# Shaping an antibody against a DUF1127 domain-containing protein

Target, a DUF1127 domain-containing protein from Rhodobacterales: MAVTRSNSGLDVVLDAGRSIFHQKRDQIRQALAKRRVYRTTFFELAALTDRDLRDLGIPRSNIKRLALEAAYGL

Starting antibody Fv: VH: EVQLVQSGAEVKKPGASVKVSCKASGYTDTELIIHWVRQAPGQGLEWIGGISMEDGITIYRRKFQGRVTMTADTSTSTVYMELSSLRSEDTAVYYCARNKGRALDYWGQGTLVTVSS VL: DVQVTQSPSSLSASVGDRVTITCRSSQSITSSLRLTSFSWYLHKPGKAPQLLIYETSKRASGVPDRFSGSGSGTDFTLTISSLQPEDFATYYCMQWSFGNLTFGQGTKVEIK

The site is mostly helical. It offers aromatic rings (Tyr38, Phe42, Phe43), small side chains (Ala46, Ala47), a short loop (Leu48, Thr49) and charges of both signs (Arg39, Glu44, Asp52, Lys64).

Nothing here is measured: structures and binding outcomes alike are computed. Antibody residues are marked VH or VL and numbered sequentially along each chain; unmarked residues are the target's. The parent sequence is the best design so far, initially one with no reliable pose on the target.

## Round 1

VH p.Ser52Asp + VH p.Asn99Ile + VL p.Leu35Phe alters CDR-H2, CDR-H3 and CDR-L1. Predicted affinity comes out behind that of the parent sequence. Neither design docks reliably, so contacts cannot explain why.

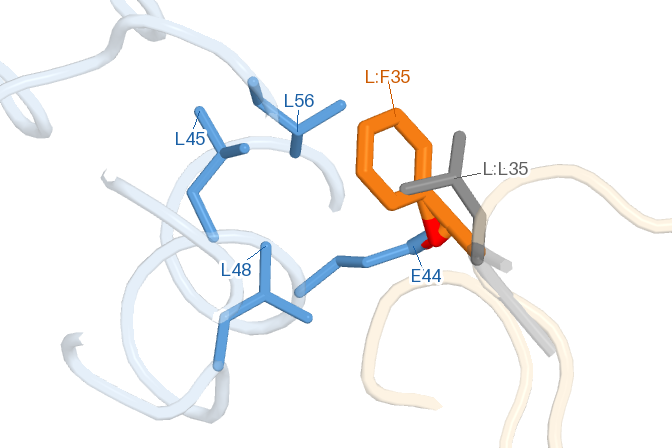
VL p.Leu35Phe is shown with the old side chain gray, the new one orange, and target Glu44, Leu45, Leu48 and Leu56 blue. Each close-up shows one of several predicted models, with close polar atoms joined by dashes; the text goes by what most predictions agree on, which may be fewer bonds.

## Round 2

VH p.Gly101His gives a CDR-H3 glycine a bulky ring. The variant is predicted to bind more loosely. Its placement stays uncertain, leaving the cause open.

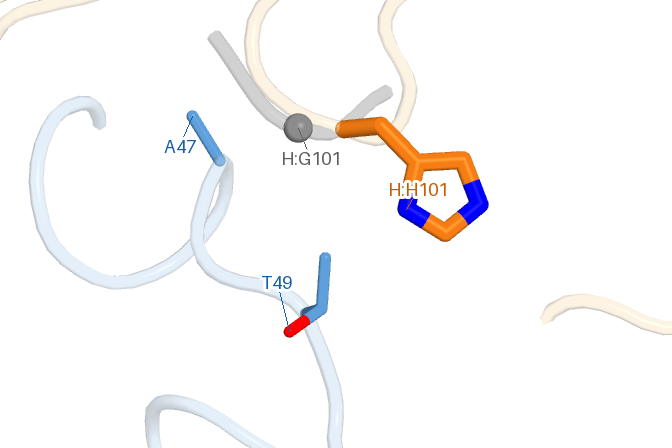
VH p.Gly101His appears with target Ala47 and Thr49.

## Round 3

VH p.His35Leu + VL p.Gly99Asn changes CDR-H1 and CDR-L3. Modelled recognition continues about unaltered, and the parent sequence stays. VL Asn99 hydrogen-bonds to the Thr40 backbone and rests against Phe43, while VH Leu35 finds no lasting partner. Visible contacts need not mean a net gain.

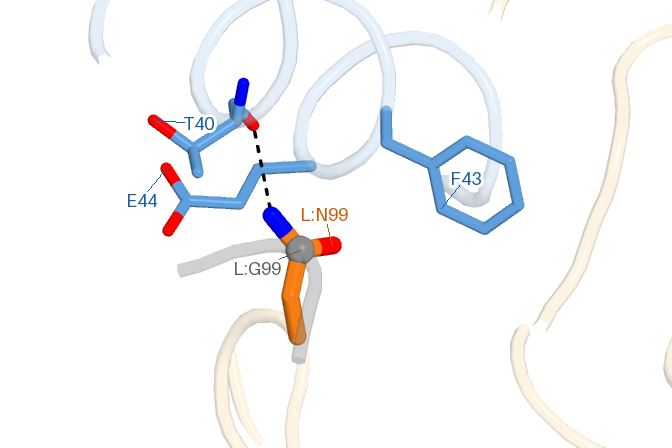
VL p.Gly99Asn appears with target Thr40, Phe43 and Glu44.

## Round 4

VH p.Asp55Glu + VL p.Leu35Phe + VL p.Phe98Asn lengthens a CDR-H2 acid, adds a ring to CDR-L1 and removes one from CDR-L3. One would expect tighter binding, and this becomes the parent sequence.

VH Glu55 lies against Phe42 and forms a salt bridge with Lys64. VL Asn98 makes a backbone hydrogen bond to Glu44, which VL Phe35 grazes. These polar links may settle the pose, though no single swap can take the credit.

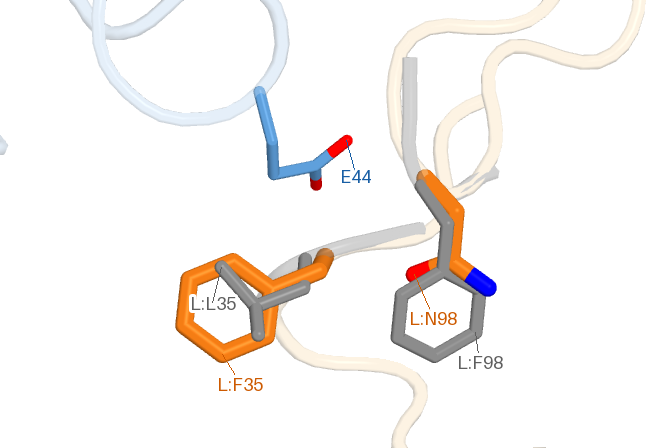
VL p.Phe98Asn + VL p.Leu35Phe appears with target Glu44.

## Round 5

VL p.Phe35His + VL p.Trp96Lys replaces the ring grazing Glu44 and a CDR-L3 tryptophan that hydrogen-bonds to Glu44 and contacts Ala47. Affinity is estimated to be lower.

VL His35 has no stable contact, and VL Lys96 only skims Phe43 and Ala47. VH Ile57 loses Lys64, and VH Arg102 loses its Ala47 packing and Asp52 salt bridge, suggesting a disturbance across both chains.

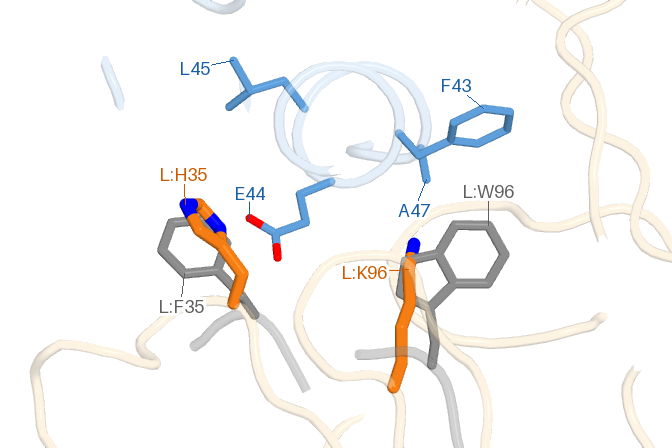
VL p.Trp96Lys + VL p.Phe35His appears with target Phe43, Glu44, Leu45 and Ala47.

## Round 6

VH p.Asn99Asp + VL p.Asn98Leu replaces one asparagine brushing Ala47 and another whose backbone bonds to Glu44. Computed affinity falls behind, and the pose becomes unreliable. An acid near nonpolar Ala47 may be costly, or leucine may reshape CDR-L3.

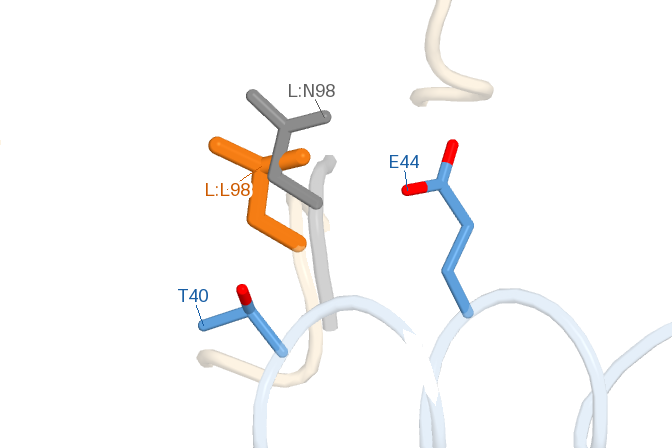
VL p.Asn98Leu appears with target Thr40 and Glu44.

## Round 7

VH p.Ile33Val + VH p.Ser52Leu + VH p.Ile59Thr changes the packing around the target's phenylalanines. VH Ile33 in CDR-H1 contacts Phe43 and Ala46; in CDR-H2, VH Ser52 meets Phe42 and VH Ile59 meets Thr40 and Phe43.

Binding is predicted to be far looser, with no dependable pose. Trimming two isoleucines while enlarging the serine plausibly leaves both gaps and crowding.

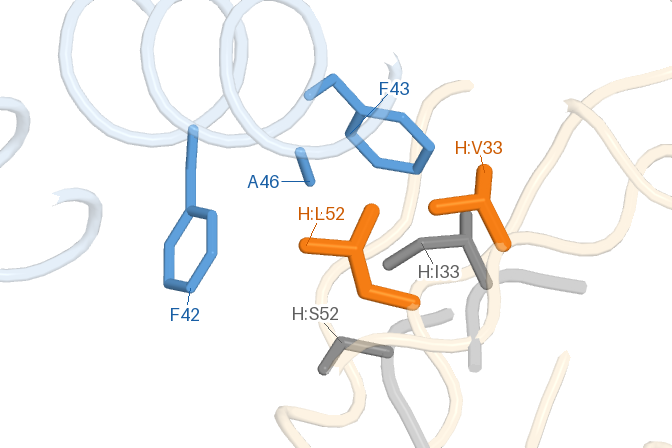
VH p.Ser52Leu + VH p.Ile33Val appears with target Phe42, Phe43 and Ala46.

## Round 8

VH p.Thr58Pro + VH p.Arg102Glu replaces a CDR-H2 threonine hydrogen-bonded to Arg39 and a CDR-H3 arginine that holds Ala47 and pairs with Asp52. Modelled recognition deteriorates sharply, and docking becomes uncertain. Proline may distort the backbone, and Asp52 may repel the glutamate.

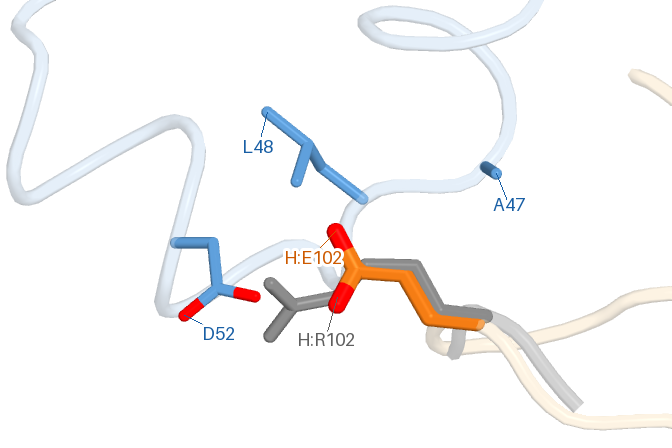
VH p.Arg102Glu appears with target Ala47, Leu48 and Asp52.

## Round 9

VH p.Lys100His + VL p.Gly99Ala changes a CDR-H3 lysine without a stable partner and a glycine whose backbone bonds to Glu44. Tighter binding is expected, and both swaps carry forward.

VL Ala99 keeps the bond and nestles against Thr40 and Glu44, although VH Ile59 loses Thr40. VH His100 stays unengaged, and an unfavorable approach of VH Arg62 to Arg36 disappears. The added methyl may help, but its effect is not isolated.

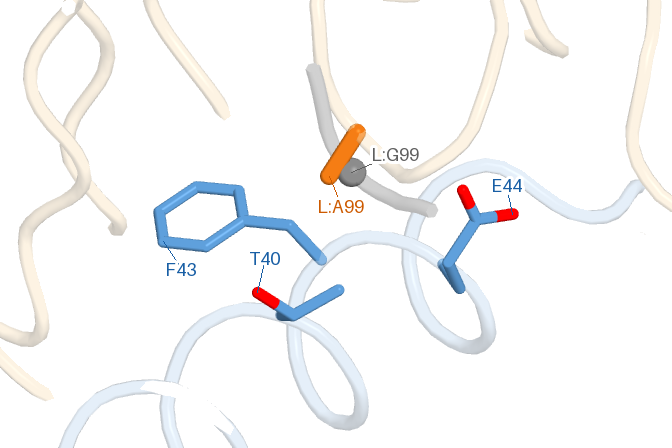
VL p.Gly99Ala appears with target Thr40, Phe43 and Glu44.

## Round 10

VH p.Ile51Trp + VH p.Glu55Arg enlarges a CDR-H2 residue grazing Phe43 and reverses the charge that sits against Phe42 and pairs with Lys64. Estimated affinity is far lower, with no trustworthy pose. Repulsion from Lys64 and crowding by tryptophan are both plausible.

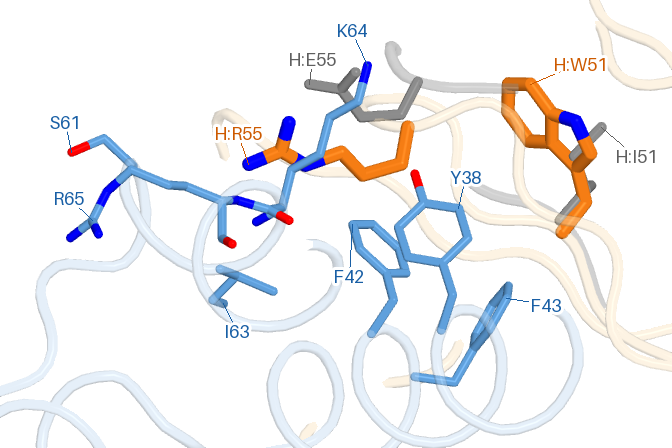
VH p.Glu55Arg + VH p.Ile51Trp is laid onto the earlier pose, with target residues including Tyr38, Phe42, Phe43 and Lys64.

## Round 11

VH p.Thr58Gln + VH p.Arg102Tyr replaces a threonine now just skimming Arg39 and Phe43 and an arginine resting on Ala47. Predicted affinity comes out about even, so neither swap is kept.

VH Gln58 makes a backbone hydrogen bond to Arg39. VH Tyr102 contacts Glu44, Ala47 and Leu48, and both it and VL Trp96 hydrogen-bond to Glu44. The cost of stripping water from polar groups may offset these bonds.

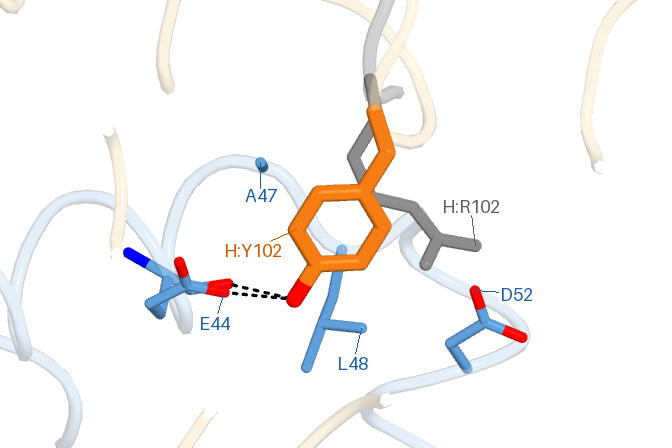
VH p.Arg102Tyr appears with target Glu44, Ala47, Leu48 and Asp52.

## Round 12

VH p.Asn99Ile + VH p.Gly101Ala + VL p.Asn100Gln changes two residues brushing Ala47, the glycine also brushing Thr49, and an unengaged CDR-L3 asparagine. The variant is predicted to bind more tightly and becomes the parent sequence.

VH Ala101 gains a backbone-to-backbone hydrogen bond with Ala47, while VH Ile99 and VL Gln100 add no contacts. VL Trp96 and VL Ala99 reach Phe43, and the tryptophan bonds to Glu44. Alanine may steady CDR-H3 without the bulk of round 2's histidine, though any of the swaps could contribute.

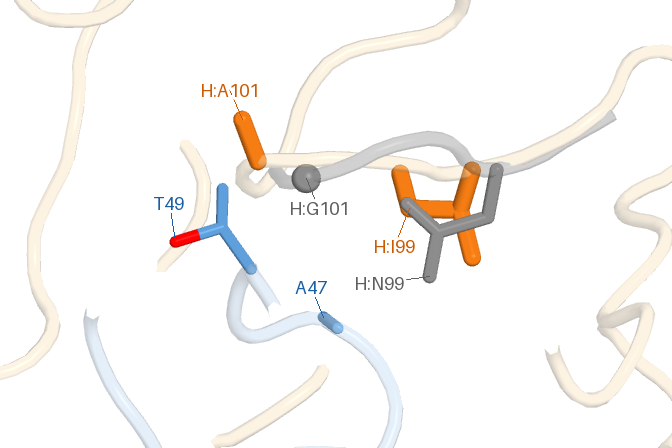
VH p.Gly101Ala + VH p.Asn99Ile appears with target Ala47 and Thr49.

## Round 13

VH p.Ile33Tyr + VH p.Glu55Asp + VH p.Ile57Thr alters the isoleucine on Phe43 and Ala46, the acid on Phe42 and Lys64, and a CDR-H2 isoleucine spanning Tyr38, Phe42 and Phe43. Modelled recognition deteriorates.

VH Tyr33 trades Phe43 for Phe42, VH Asp55 keeps only its salt bridge, and VH Thr57 loses Tyr38. Poorer coverage of the aromatic patch is the likely cost.

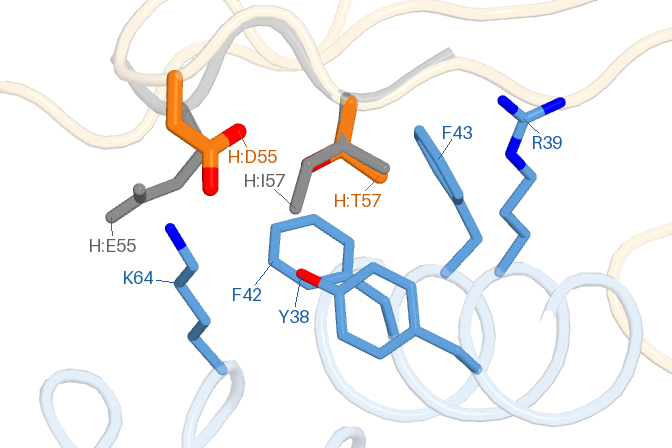
VH p.Ile57Thr + VH p.Glu55Asp appears with target Tyr38, Arg39, Phe42, Phe43 and Lys64.

## Round 14

VH p.Gly50Met puts a long side chain where a CDR-H2 glycine grazes Phe43. One would expect far weaker binding.

The methionine presses on Phe43, which gains VH Ser52 but loses VL Ala99. VH Glu31 picks up Phe42, and VH Ile57 picks up Arg39. Despite these additions, methionine probably takes space the Phe43 ring needs.

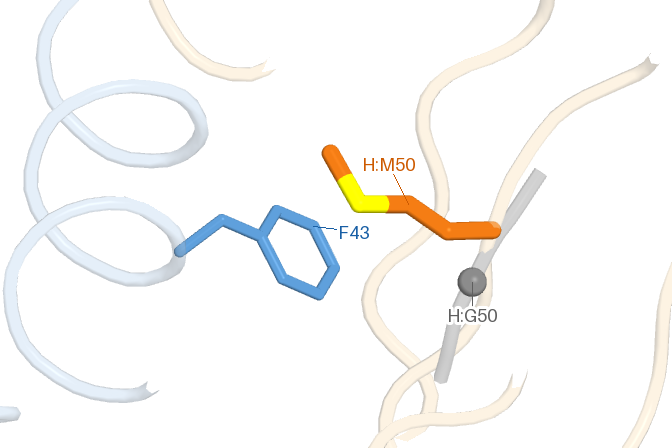
VH p.Gly50Met appears with target Phe43.

## Round 15

VL p.Leu101Phe enlarges a CDR-L3 residue with no persistent target contact. Affinity is estimated to be higher, and the swap is kept.

The new ring also stays off the target. VH Thr58 gains a hydrogen bond to Arg39 and VH Ile99 settles against Ala47, while VL Trp96 lets go of Glu44. The benefit seems indirect, perhaps through packing within the antibody.

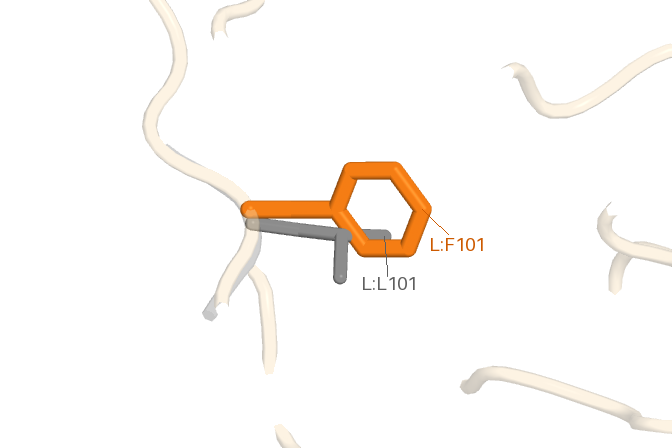
VL p.Leu101Phe appears with no target residue near enough to draw.

## Round 16

VH p.Glu55Asp shortens the acid touching Phe42 and Lys64. Computed affinity comes out roughly level, and the parent sequence stands. Aspartate keeps both contacts, although VH Thr58 loses its Arg39 bonds. Charge seems to matter more than length here, which points to the isoleucine swaps in round 13.

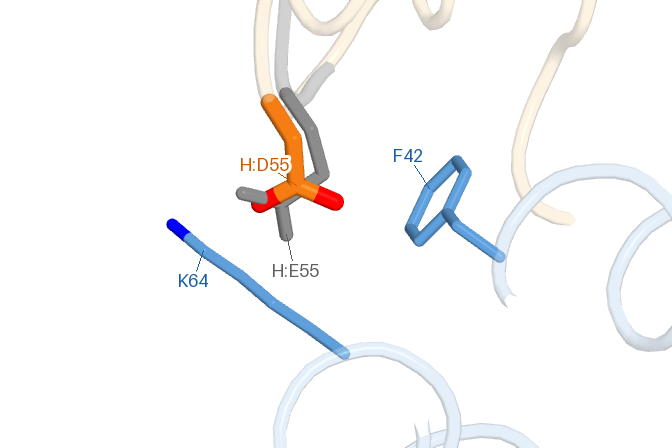
VH p.Glu55Asp appears with target Phe42 and Lys64.

## Round 17

VL p.Trp96Lys replaces the ring lying against Phe43 and Ala47. Predicted binding is about on par, and tryptophan stays.

Lysine forms a salt bridge with Glu44, VL Arg34 reaches Leu56, VL Phe35 reaches Leu45, and VL Ala99 shifts its packing from Phe43 to Glu44. These gains may balance the lost ring. Round 5's decline may therefore reflect VL His35 or the earlier background.

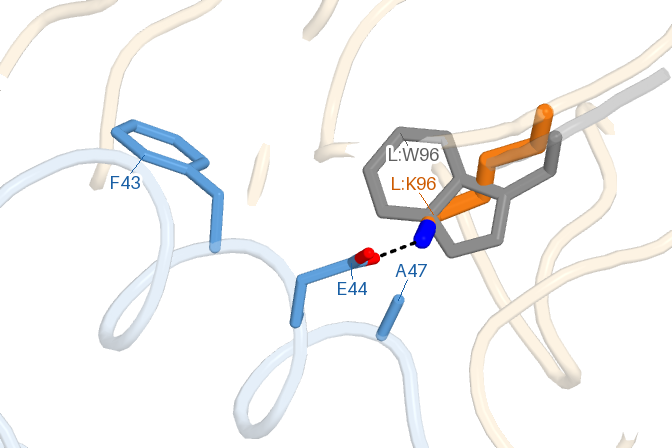
VL p.Trp96Lys appears with target Phe43, Glu44 and Ala47.

## What this target wants

The best design comes from round 15 and also carries the swaps of rounds 4, 9 and 12. It has a confidently modelled interface and is predicted to bind far better than the start.

Final sequence: VH: EVQLVQSGAEVKKPGASVKVSCKASGYTDTELIIHWVRQAPGQGLEWIGGISMEEGITIYRRKFQGRVTMTADTSTSTVYMELSSLRSEDTAVYYCARIHARALDYWGQGTLVTVSS VL: DVQVTQSPSSLSASVGDRVTITCRSSQSITSSLRFTSFSWYLHKPGKAPQLLIYETSKRASGVPDRFSGSGSGTDFTLTISSLQPEDFATYYCMQWSNAQFTFGQGTKVEIK

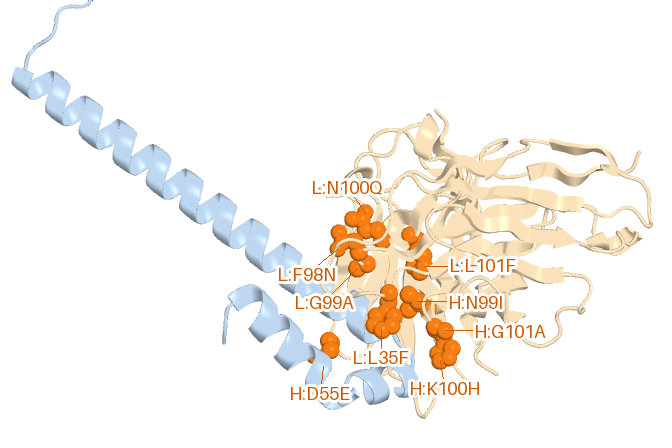
The final complex shows the target pale blue, the binder pale orange, and side chains that differ from the start as orange spheres.

The predictions favor a close hydrophobic fit around Tyr38, Phe42 and Phe43, supplied by VH Ile33, VH Ile57 and VH Ile59, with small VH Gly50 and VH Ser52 leaving room. Alongside, they favor an acid of either length at VH 55 for Lys64, while VH Thr58 bonds to Arg39.

Backbone hydrogen bonds carry much of the rest: VH Ala101 and VH Arg102 hold Ala47, and VL Asn98 and VL Ala99 hold Glu44. The favored design adds nonpolar support, with VH Ile99 on Ala47, VL Phe35 on Leu48 and Leu56, and VL Phe101 acting without direct contact. VL 96 tolerates lysine in this background, and VH 102 appears to tolerate tyrosine.

The predictions argue against bulk at VH 50 and, in the starting design, histidine at VH 101. On the less direct evidence of combined swaps, they also disfavor trimming the isoleucines on the aromatic patch, proline at VH 58, and charge reversal at VH 55 or VH 102.